Client: The target is a phage head-tail connector protein from Bacillota.

Target sequence: MLENIKDILEIQDDSKDKIISEYIEKVTQKVLNYCNIKSLPKKLEEFVEDKVISIIQYKLKNSNNKEVKSIQRGDTRIEYEASSEKDERILLSFEADEMRELNNFRKVVW

Starting binder sequence: SLSEKTVLRILRAIVRLFLRLKREGASDEAILEAQEMLWALHGYLRENIPGPSEELKDAFEKEIQTIQ

The two are predicted to dock like this:
Amino acid sequence: MLENIKDILEIQDDSKDKIISEYIEKVTQKVLNYCNIKSLPKKLEEFVEDKVISIIQYKLKNSNNKEVKSIQRGDTRIEYEASSEKDERILLSFEADEMRELNNFRKVVW
Amino acid sequence: SLSEKTVLRILRAIVRLFLRLKREGASDEAILEAQEMLWALHGYLRENIPGPSEELKDAFEKEIQTIQ
């Protein structure tokens, strides 16, 4: 999973291994909790990889924008940076099409 | 609280709605709403009907498998 994500993101060193692994774990846990299952089905490994790729791509792009915003905003920099940082909860949330796919694996629990 | 018979009627009505929406090519959002009604009914059952019968549990599992 980690190596496939790195290949798609074109990351050739280990500089992002920790953050990618952390998001693999977080996204996996969110999927398991949503579906009421104890282990990740093989068919959902690609779902997790795609979600993590999207999150990492966003964070890499936003890091560059954040540096530019800091330079432009002097005394209001703290408020602007706080308001421009995306809540991790939002990054980990599932969209409608993602929920529809996950619902095919969701278990009834009693 | 609702009776198990009433819950089963509601469950089957939601499944028929879901299958109709799929057949008619409804939007992803409409299909998701029908799925969420099903899972909300399941949540209601878990919270408000202690010790559901094996018949009711089997019906939920079967109907949800039908749409998965």
């Amino acid at each position: 999973m980690l190596e496939n994500i790195k290949d798609i993101l074109e990351i050739q060193d280990d500089s992002k291994d920790k953050i990618i692994s952390e998001y693999i774990e977080k996204v996996t846990q969110k999927v398991l909790n949503y579906c009421n299952i104890k282990s990740l089905p093989k068919k959902l490994e690609e779902f997790v990889e795609d979600k993590v790729i999207s999150i990492i791509q966003y964070k890499l792009k936003n890091s560059n924008n954040k540096e530019v915003k800091s330079i432009q905003r002097g005394d209001t920099r703290i408020e602007y940076e706080a308001s421009s940082e995306k809540d991790e909860r939002i990054l980990l949330s599932f969209e409608a099409d993602e929920m529809r796919e996950l619902n095919n694996f969701r278990k009834v629990v009693w | 609280s609702l009776s198990e018979k009433t819950v089963l009627r509601i469950l089957r009505a939601i499944v028929r709605l879901f299958l109709r929406l799929k057949r008619e090519g409804a939007s992803d959002e409409a299909i998701l709403e029908a799925q969420e009604m099903l899972w909300a009914l399941h949540g209601y059952l878990r919270e408000n009907i202690p010790g559901p019968s094996e018949e009711l549990k089997d019906a939920f599992e079967k109907e949800i498998q039908t749409i998965q």

Consultant: All structures and outcomes here come from computation, not experiment.

Client: What does p.Glu29Asp do to the binder?

Consultant: It gives a predicted gain and becomes the parent sequence. Glu29, in helix 2, has no lasting contact with the target, whereas Asp29 forms a salt bridge with target Arg100. Binder Asp28 gives up its own bridge to that arginine, and binder Lys22 no longer holds a positive charge near it. The shorter acid probably allows a better arrangement of charges.

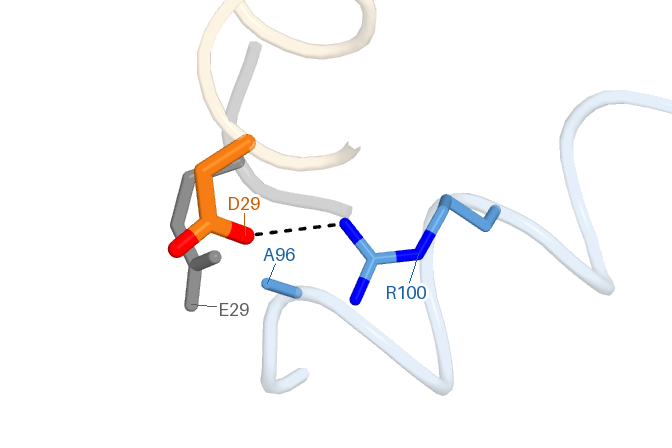
The p.Glu29Asp edit by target Ala96 and Arg100, with the old side chain gray, the new one orange and target residues blue. Dashes in these pictures mark polar contacts in a single prediction; only those that persist from model to model count as bonds in the text.

Client: What about p.Trp39Glu/p.Glu61Leu?

Consultant: This candidate is far less likely to bind, by the model. In the parent sequence, Trp39 lies against target Arg106, Lys107 and Val108, while Glu61 in helix 3 touches target Val108 and hydrogen-bonds to Trp110. The edited binder cannot be placed reliably, so its contacts are unknown. Losing the broad tryptophan ring is a plausible cause, but the edits come together.

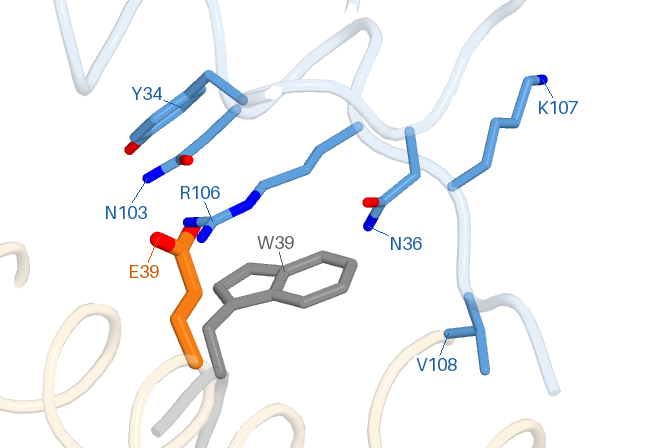
The p.Trp39Glu edit, overlaid on the parent's pose, near target Arg106, Lys107 and Val108.

Client: And p.Asp29Thr/p.Lys57Glu?

Consultant: Computed binding goes down. Neutral Thr29 loses the salt bridge to target Arg100, while position 57 in helix 3 rests against target Trp110 as either lysine or glutamate. The missing bridge is the visible difference, though the charge reversal may also matter.

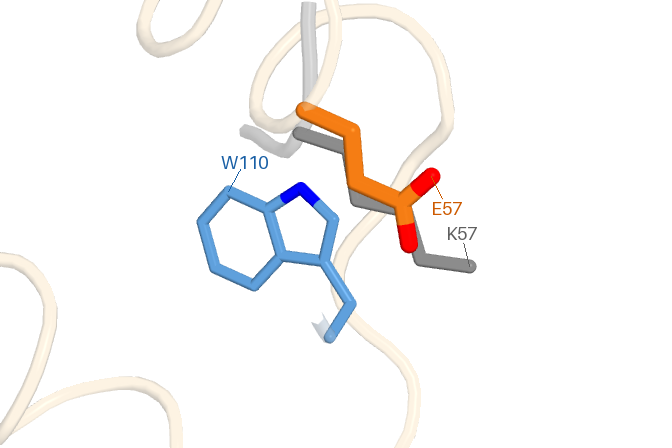
The p.Lys57Glu edit beside target Trp110.

Client: How does p.Asp29His fare?

Consultant: It comes out behind in the prediction, so Asp29 stays. Histidine gives up the bridge to target Arg100 and finds no stable contact in its place. Like glutamate and threonine, it seems to lack the combination of short reach and negative charge that suits this spot.

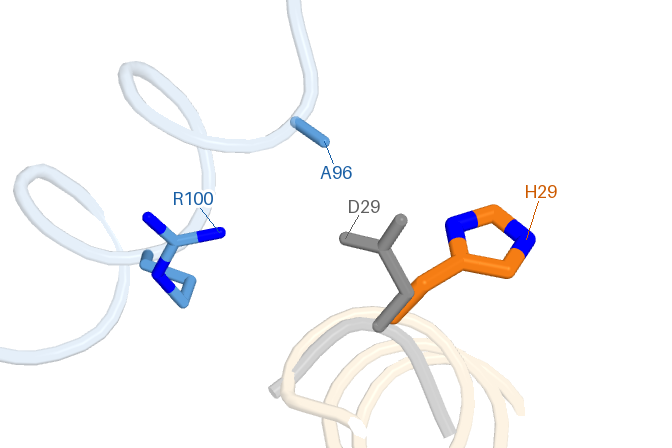
The p.Asp29His edit with target Ala96 and Arg100.

Client: What happens with p.Glu36Gln/p.Leu45Val?

Consultant: Computed binding goes up, and both helix 2 edits enter the parent sequence. Gln36 keeps glutamate's hydrogen bonds to target Tyr34 and Asn103, but drops its contact with Met99 and its salt bridge to Arg106. Val45 meets target Trp110 as leucine does, and binder Arg46 gains a hydrogen bond to target Asn36. This candidate alone cannot divide the credit.

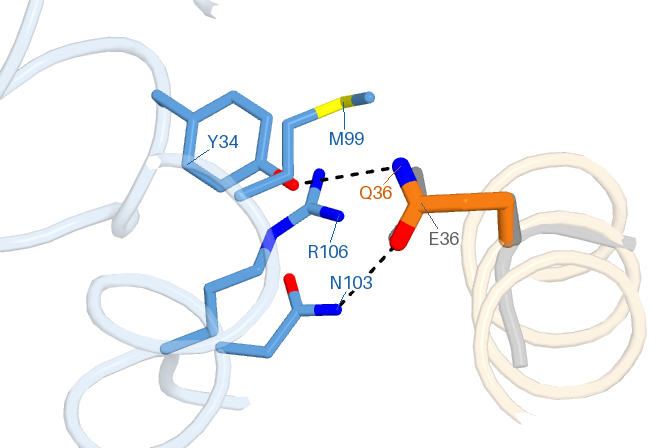
The p.Glu36Gln edit among target Tyr34, Met99, Asn103 and Arg106.

Client: What is the effect of p.Phe60Gly?

Consultant: It is a predicted loss. The ring of binder Phe60, in helix 3, sits against target Trp110, while glycine only grazes that residue and Val108. Removing the ring probably leaves a hydrophobic gap, and glycine may also loosen the helix.

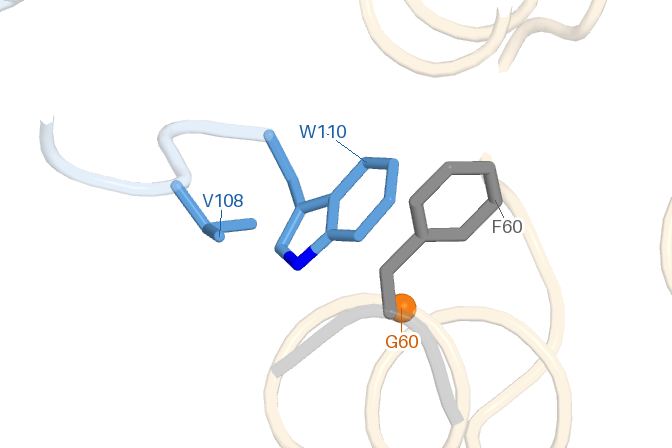
The p.Phe60Gly edit near target Val108 and Trp110.

Client: What about p.Gln36Glu?

Consultant: It scores below the parent sequence in the model. Glu36 regains the contact with target Met99 and the bridge to Arg106, and still bonds to Tyr34 and Asn103, but binder Gln35 loses its hydrogen bond to target Asn103. With Val45 unchanged, this isolates a preference for glutamine. Perhaps the salt bridge does not repay the cost of stripping water from a charged group.

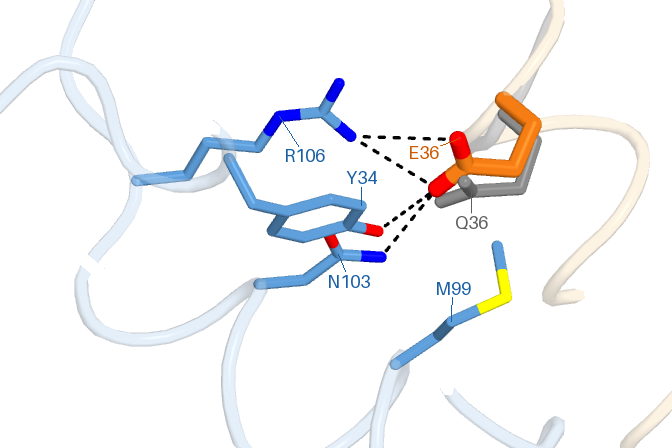
The p.Gln36Glu edit with target Tyr34, Met99, Asn103 and Arg106.

Client: And p.Gln36Gly/p.Arg46Met?

Consultant: The predicted loss is large. Gly36 has no side chain to bond with target Tyr34 and Asn103. Met46 leans on target Trp110, replacing arginine's hydrogen bond to Asn36 and contact with Val109. Binder Asp29 and Gln35 also lose their polar links, suggesting a disturbance along helix 2 that cannot be assigned to either edit alone.

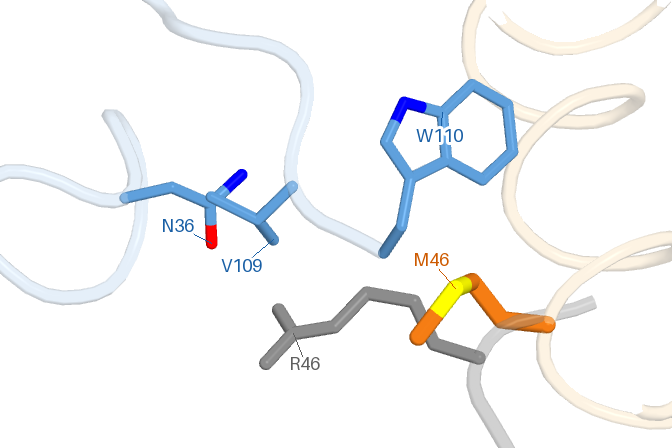
The p.Arg46Met edit near target Asn36, Val109 and Trp110.

Client: How does p.Gln35Tyr/p.Ile64Trp compare?

Consultant: It comes out far behind in the prediction. Where Gln35 hydrogen-bonds to target Asn103, Tyr35 bonds to that residue's backbone and presses against it and Arg106. Trp64, in helix 3, keeps isoleucine's contact with target Val108. Binder Gln36 trades its bond to target Asn103 for one to Arg106, and other helix 2 contacts shift, so the added bulk may unsettle the fit.

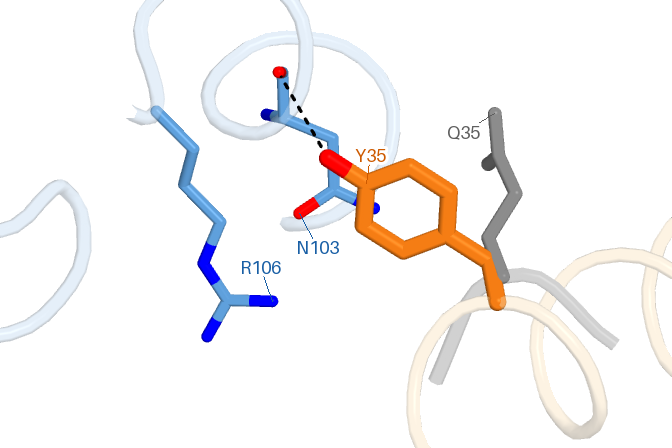
The p.Gln35Tyr edit beside target Asn103 and Arg106.

Client: What does p.Gln36Lys give?

Consultant: By the model, it is less likely to bind. Lys36 touches target Met99 but loses the hydrogen bonds to Tyr34 and Asn103. Neither charge tried here matches glutamine, which suggests the site suits a neutral amide that can both donate and accept hydrogen bonds.

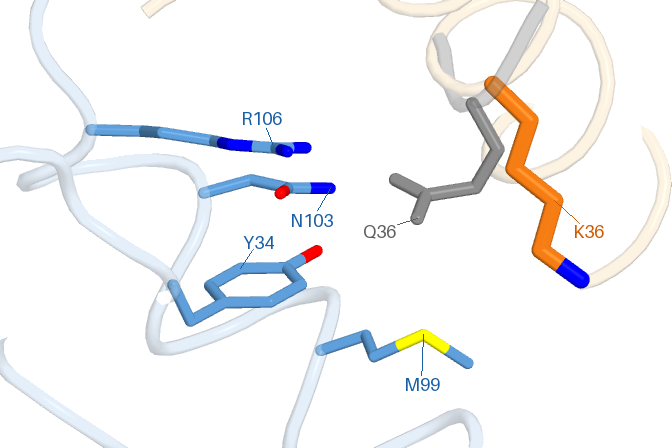
The p.Gln36Lys edit among target Tyr34, Met99, Asn103 and Arg106.

Client: What about p.Lys57Leu/p.Ile64Thr?

Consultant: Computed binding is about the same, and the parent sequence stays. Leu57 still meets target Trp110 and Thr64 still meets target Val108, although binder Glu61 loses its hydrogen bond to that tryptophan. Both positions appear to accept other side chains that preserve the contact.

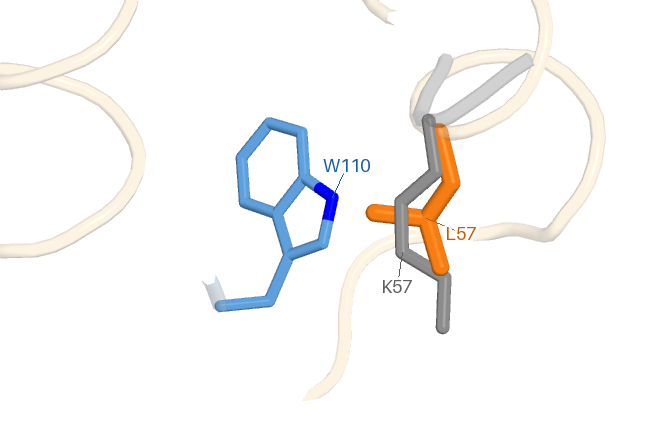
The p.Lys57Leu edit beside target Trp110.

Client: And p.Leu32Gly/p.His42Phe?

Consultant: Computed binding goes down sharply. Leu32, in helix 2, covers target Ala96, Met99 and Arg100, whereas glycine merely brushes Arg100. Further along the helix, Phe42 keeps histidine's contacts with target Val108 and Trp110, but its ring cannot hydrogen-bond to the Val109 backbone. The lost hydrophobic cover, the lost bond or both could be responsible.

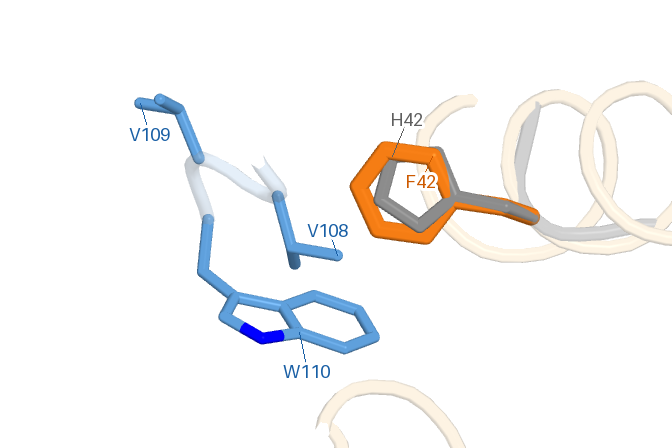
The p.His42Phe edit by target Val108, Val109 and Trp110, with the old binder overlaid on the new pose.

Client: How does p.Glu61Asn fare?

Consultant: It is roughly level in the prediction and is not carried forward. The shorter Asn61 loses the hydrogen bond to target Trp110 and hardly reaches Val108. Those contacts may be dispensable, or offset by the new ones binder Arg46 makes with target Trp110 and the Val109 backbone.

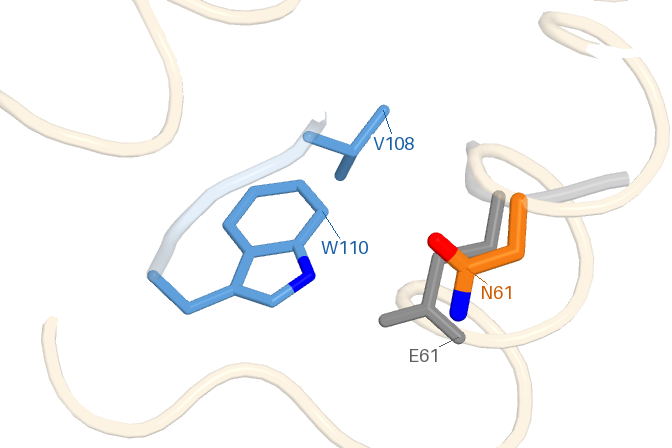
The p.Glu61Asn edit near target Val108 and Trp110.

Client: What happens with p.Asp28Gly?

Consultant: The model shows little change, so the parent sequence stands. Asp28, in helix 2, rests against target Arg100, while Gly28 makes a backbone hydrogen bond with it. Binder Asp29 loses its salt bridge, but binder Ile31 now touches the arginine, so the gains and losses may cancel.

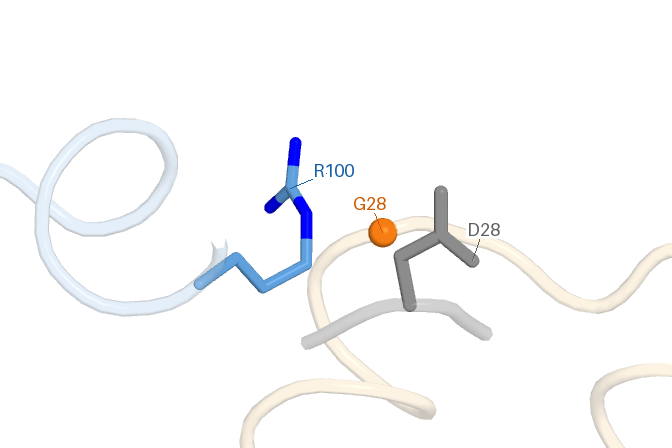
The p.Asp28Gly edit beside target Arg100.

Client: What about p.Asp28Glu/p.Leu38Phe?

Consultant: This candidate comes out ahead in the prediction and becomes the parent sequence. Glu28 keeps the contact with target Arg100 and adds a salt bridge and a backbone hydrogen bond. In the same helix, Phe38 reaches target Val108, where leucine has no lasting contact, and binder Ile64 gains contact with target Lys107. Extra reach plausibly helps, though neither edit is tried alone.

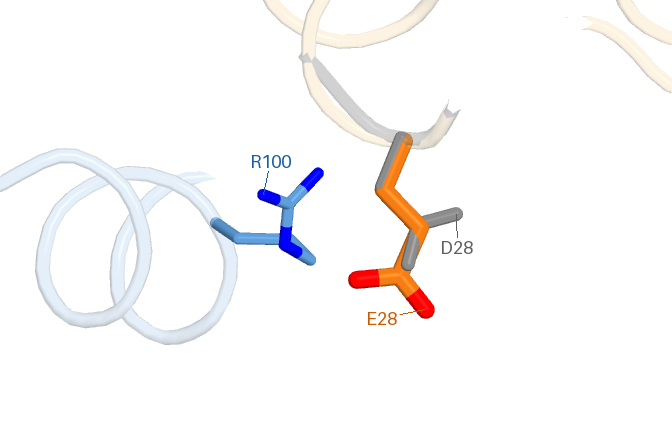
The p.Asp28Glu edit beside target Arg100.

Client: And p.Phe60Leu/p.Ile64Asn?

Consultant: Predicted binding holds about steady, and neither edit is kept. Leu60 preserves the contact with target Trp110 that glycine largely loses, so hydrophobic bulk may be enough there. Asn64 gives up target Lys107 but still touches Val108, and hydrogen-bonds to the backbone of Arg106 and Val108.

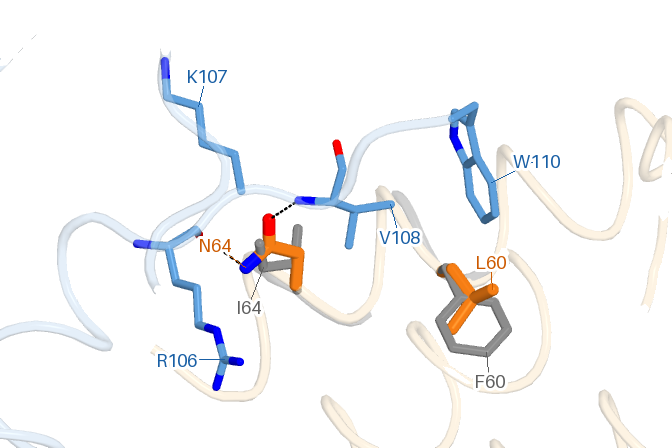
The p.Phe60Leu/p.Ile64Asn edits with target Arg106, Lys107, Val108 and Trp110.

Client: What does p.Arg46Val do?

Consultant: It makes little predicted difference, and Arg46 stays. Valine loses the hydrogen bond to target Asn36 and only skims Val109 and Trp110, so the arginine's contacts seem to add little. That hints that Gly36 matters more in p.Gln36Gly/p.Arg46Met, although methionine may behave differently from valine.

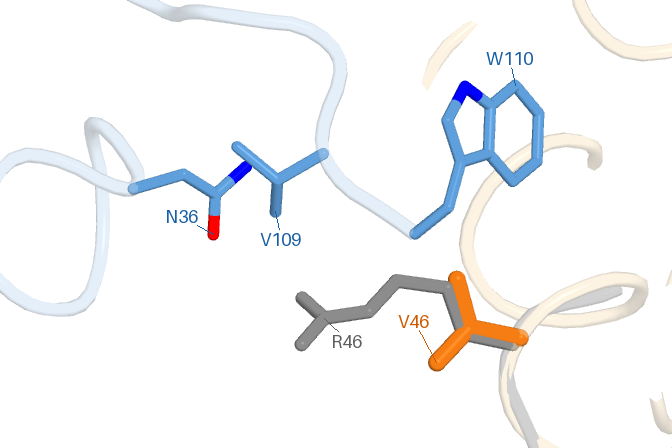
The p.Arg46Val edit near target Asn36, Val109 and Trp110.

Client: Which design ranks highest overall?

Consultant: The one carrying p.Asp28Glu/p.Glu29Asp/p.Glu36Gln/p.Leu38Phe/p.Leu45Val. By the model, it is far more likely to bind than the start, and its interface is predicted with confidence.

Its sequence: SLSEKTVLRILRAIVRLFLRLKREGASEDAILEAQQMFWALHGYVRENIPGPSEELKDAFEKEIQTIQ

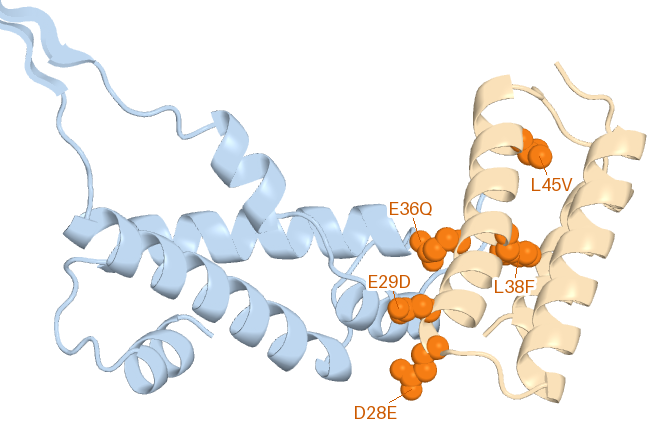
The whole final complex, with the target pale blue, the binder pale orange and side chains that differ from the start as orange spheres.

Client: What does this target want from a binder?

Consultant: The predictions favor acids facing target Arg100, with aspartate at binder position 29 and glutamate at 28, the latter supported only together with Phe38. Nearby, they favor hydrophobic Leu32 over target Ala96 and Met99, and neutral amides at 35 and 36 for target Asn103, with Gln36 also reaching target Tyr34.

The target's tail, from Arg106 to Trp110, is modelled against the rings of binder Phe38, Trp39 and His42, with the histidine also bonding to its backbone. Target Trp110 appears to want a sizeable hydrophobic side chain at binder position 60. Positions 46, 57, 61 and 64 tolerate some substitutions.

The predictions disfavor a charge at 36, glycine at 60 and the replacements tried for Asp29. The largest predicted losses come from paired edits that strip side chains from 32 or 36, replace Trp39, or put bulky rings at 35 and 64, so those warnings apply most firmly to the pairs.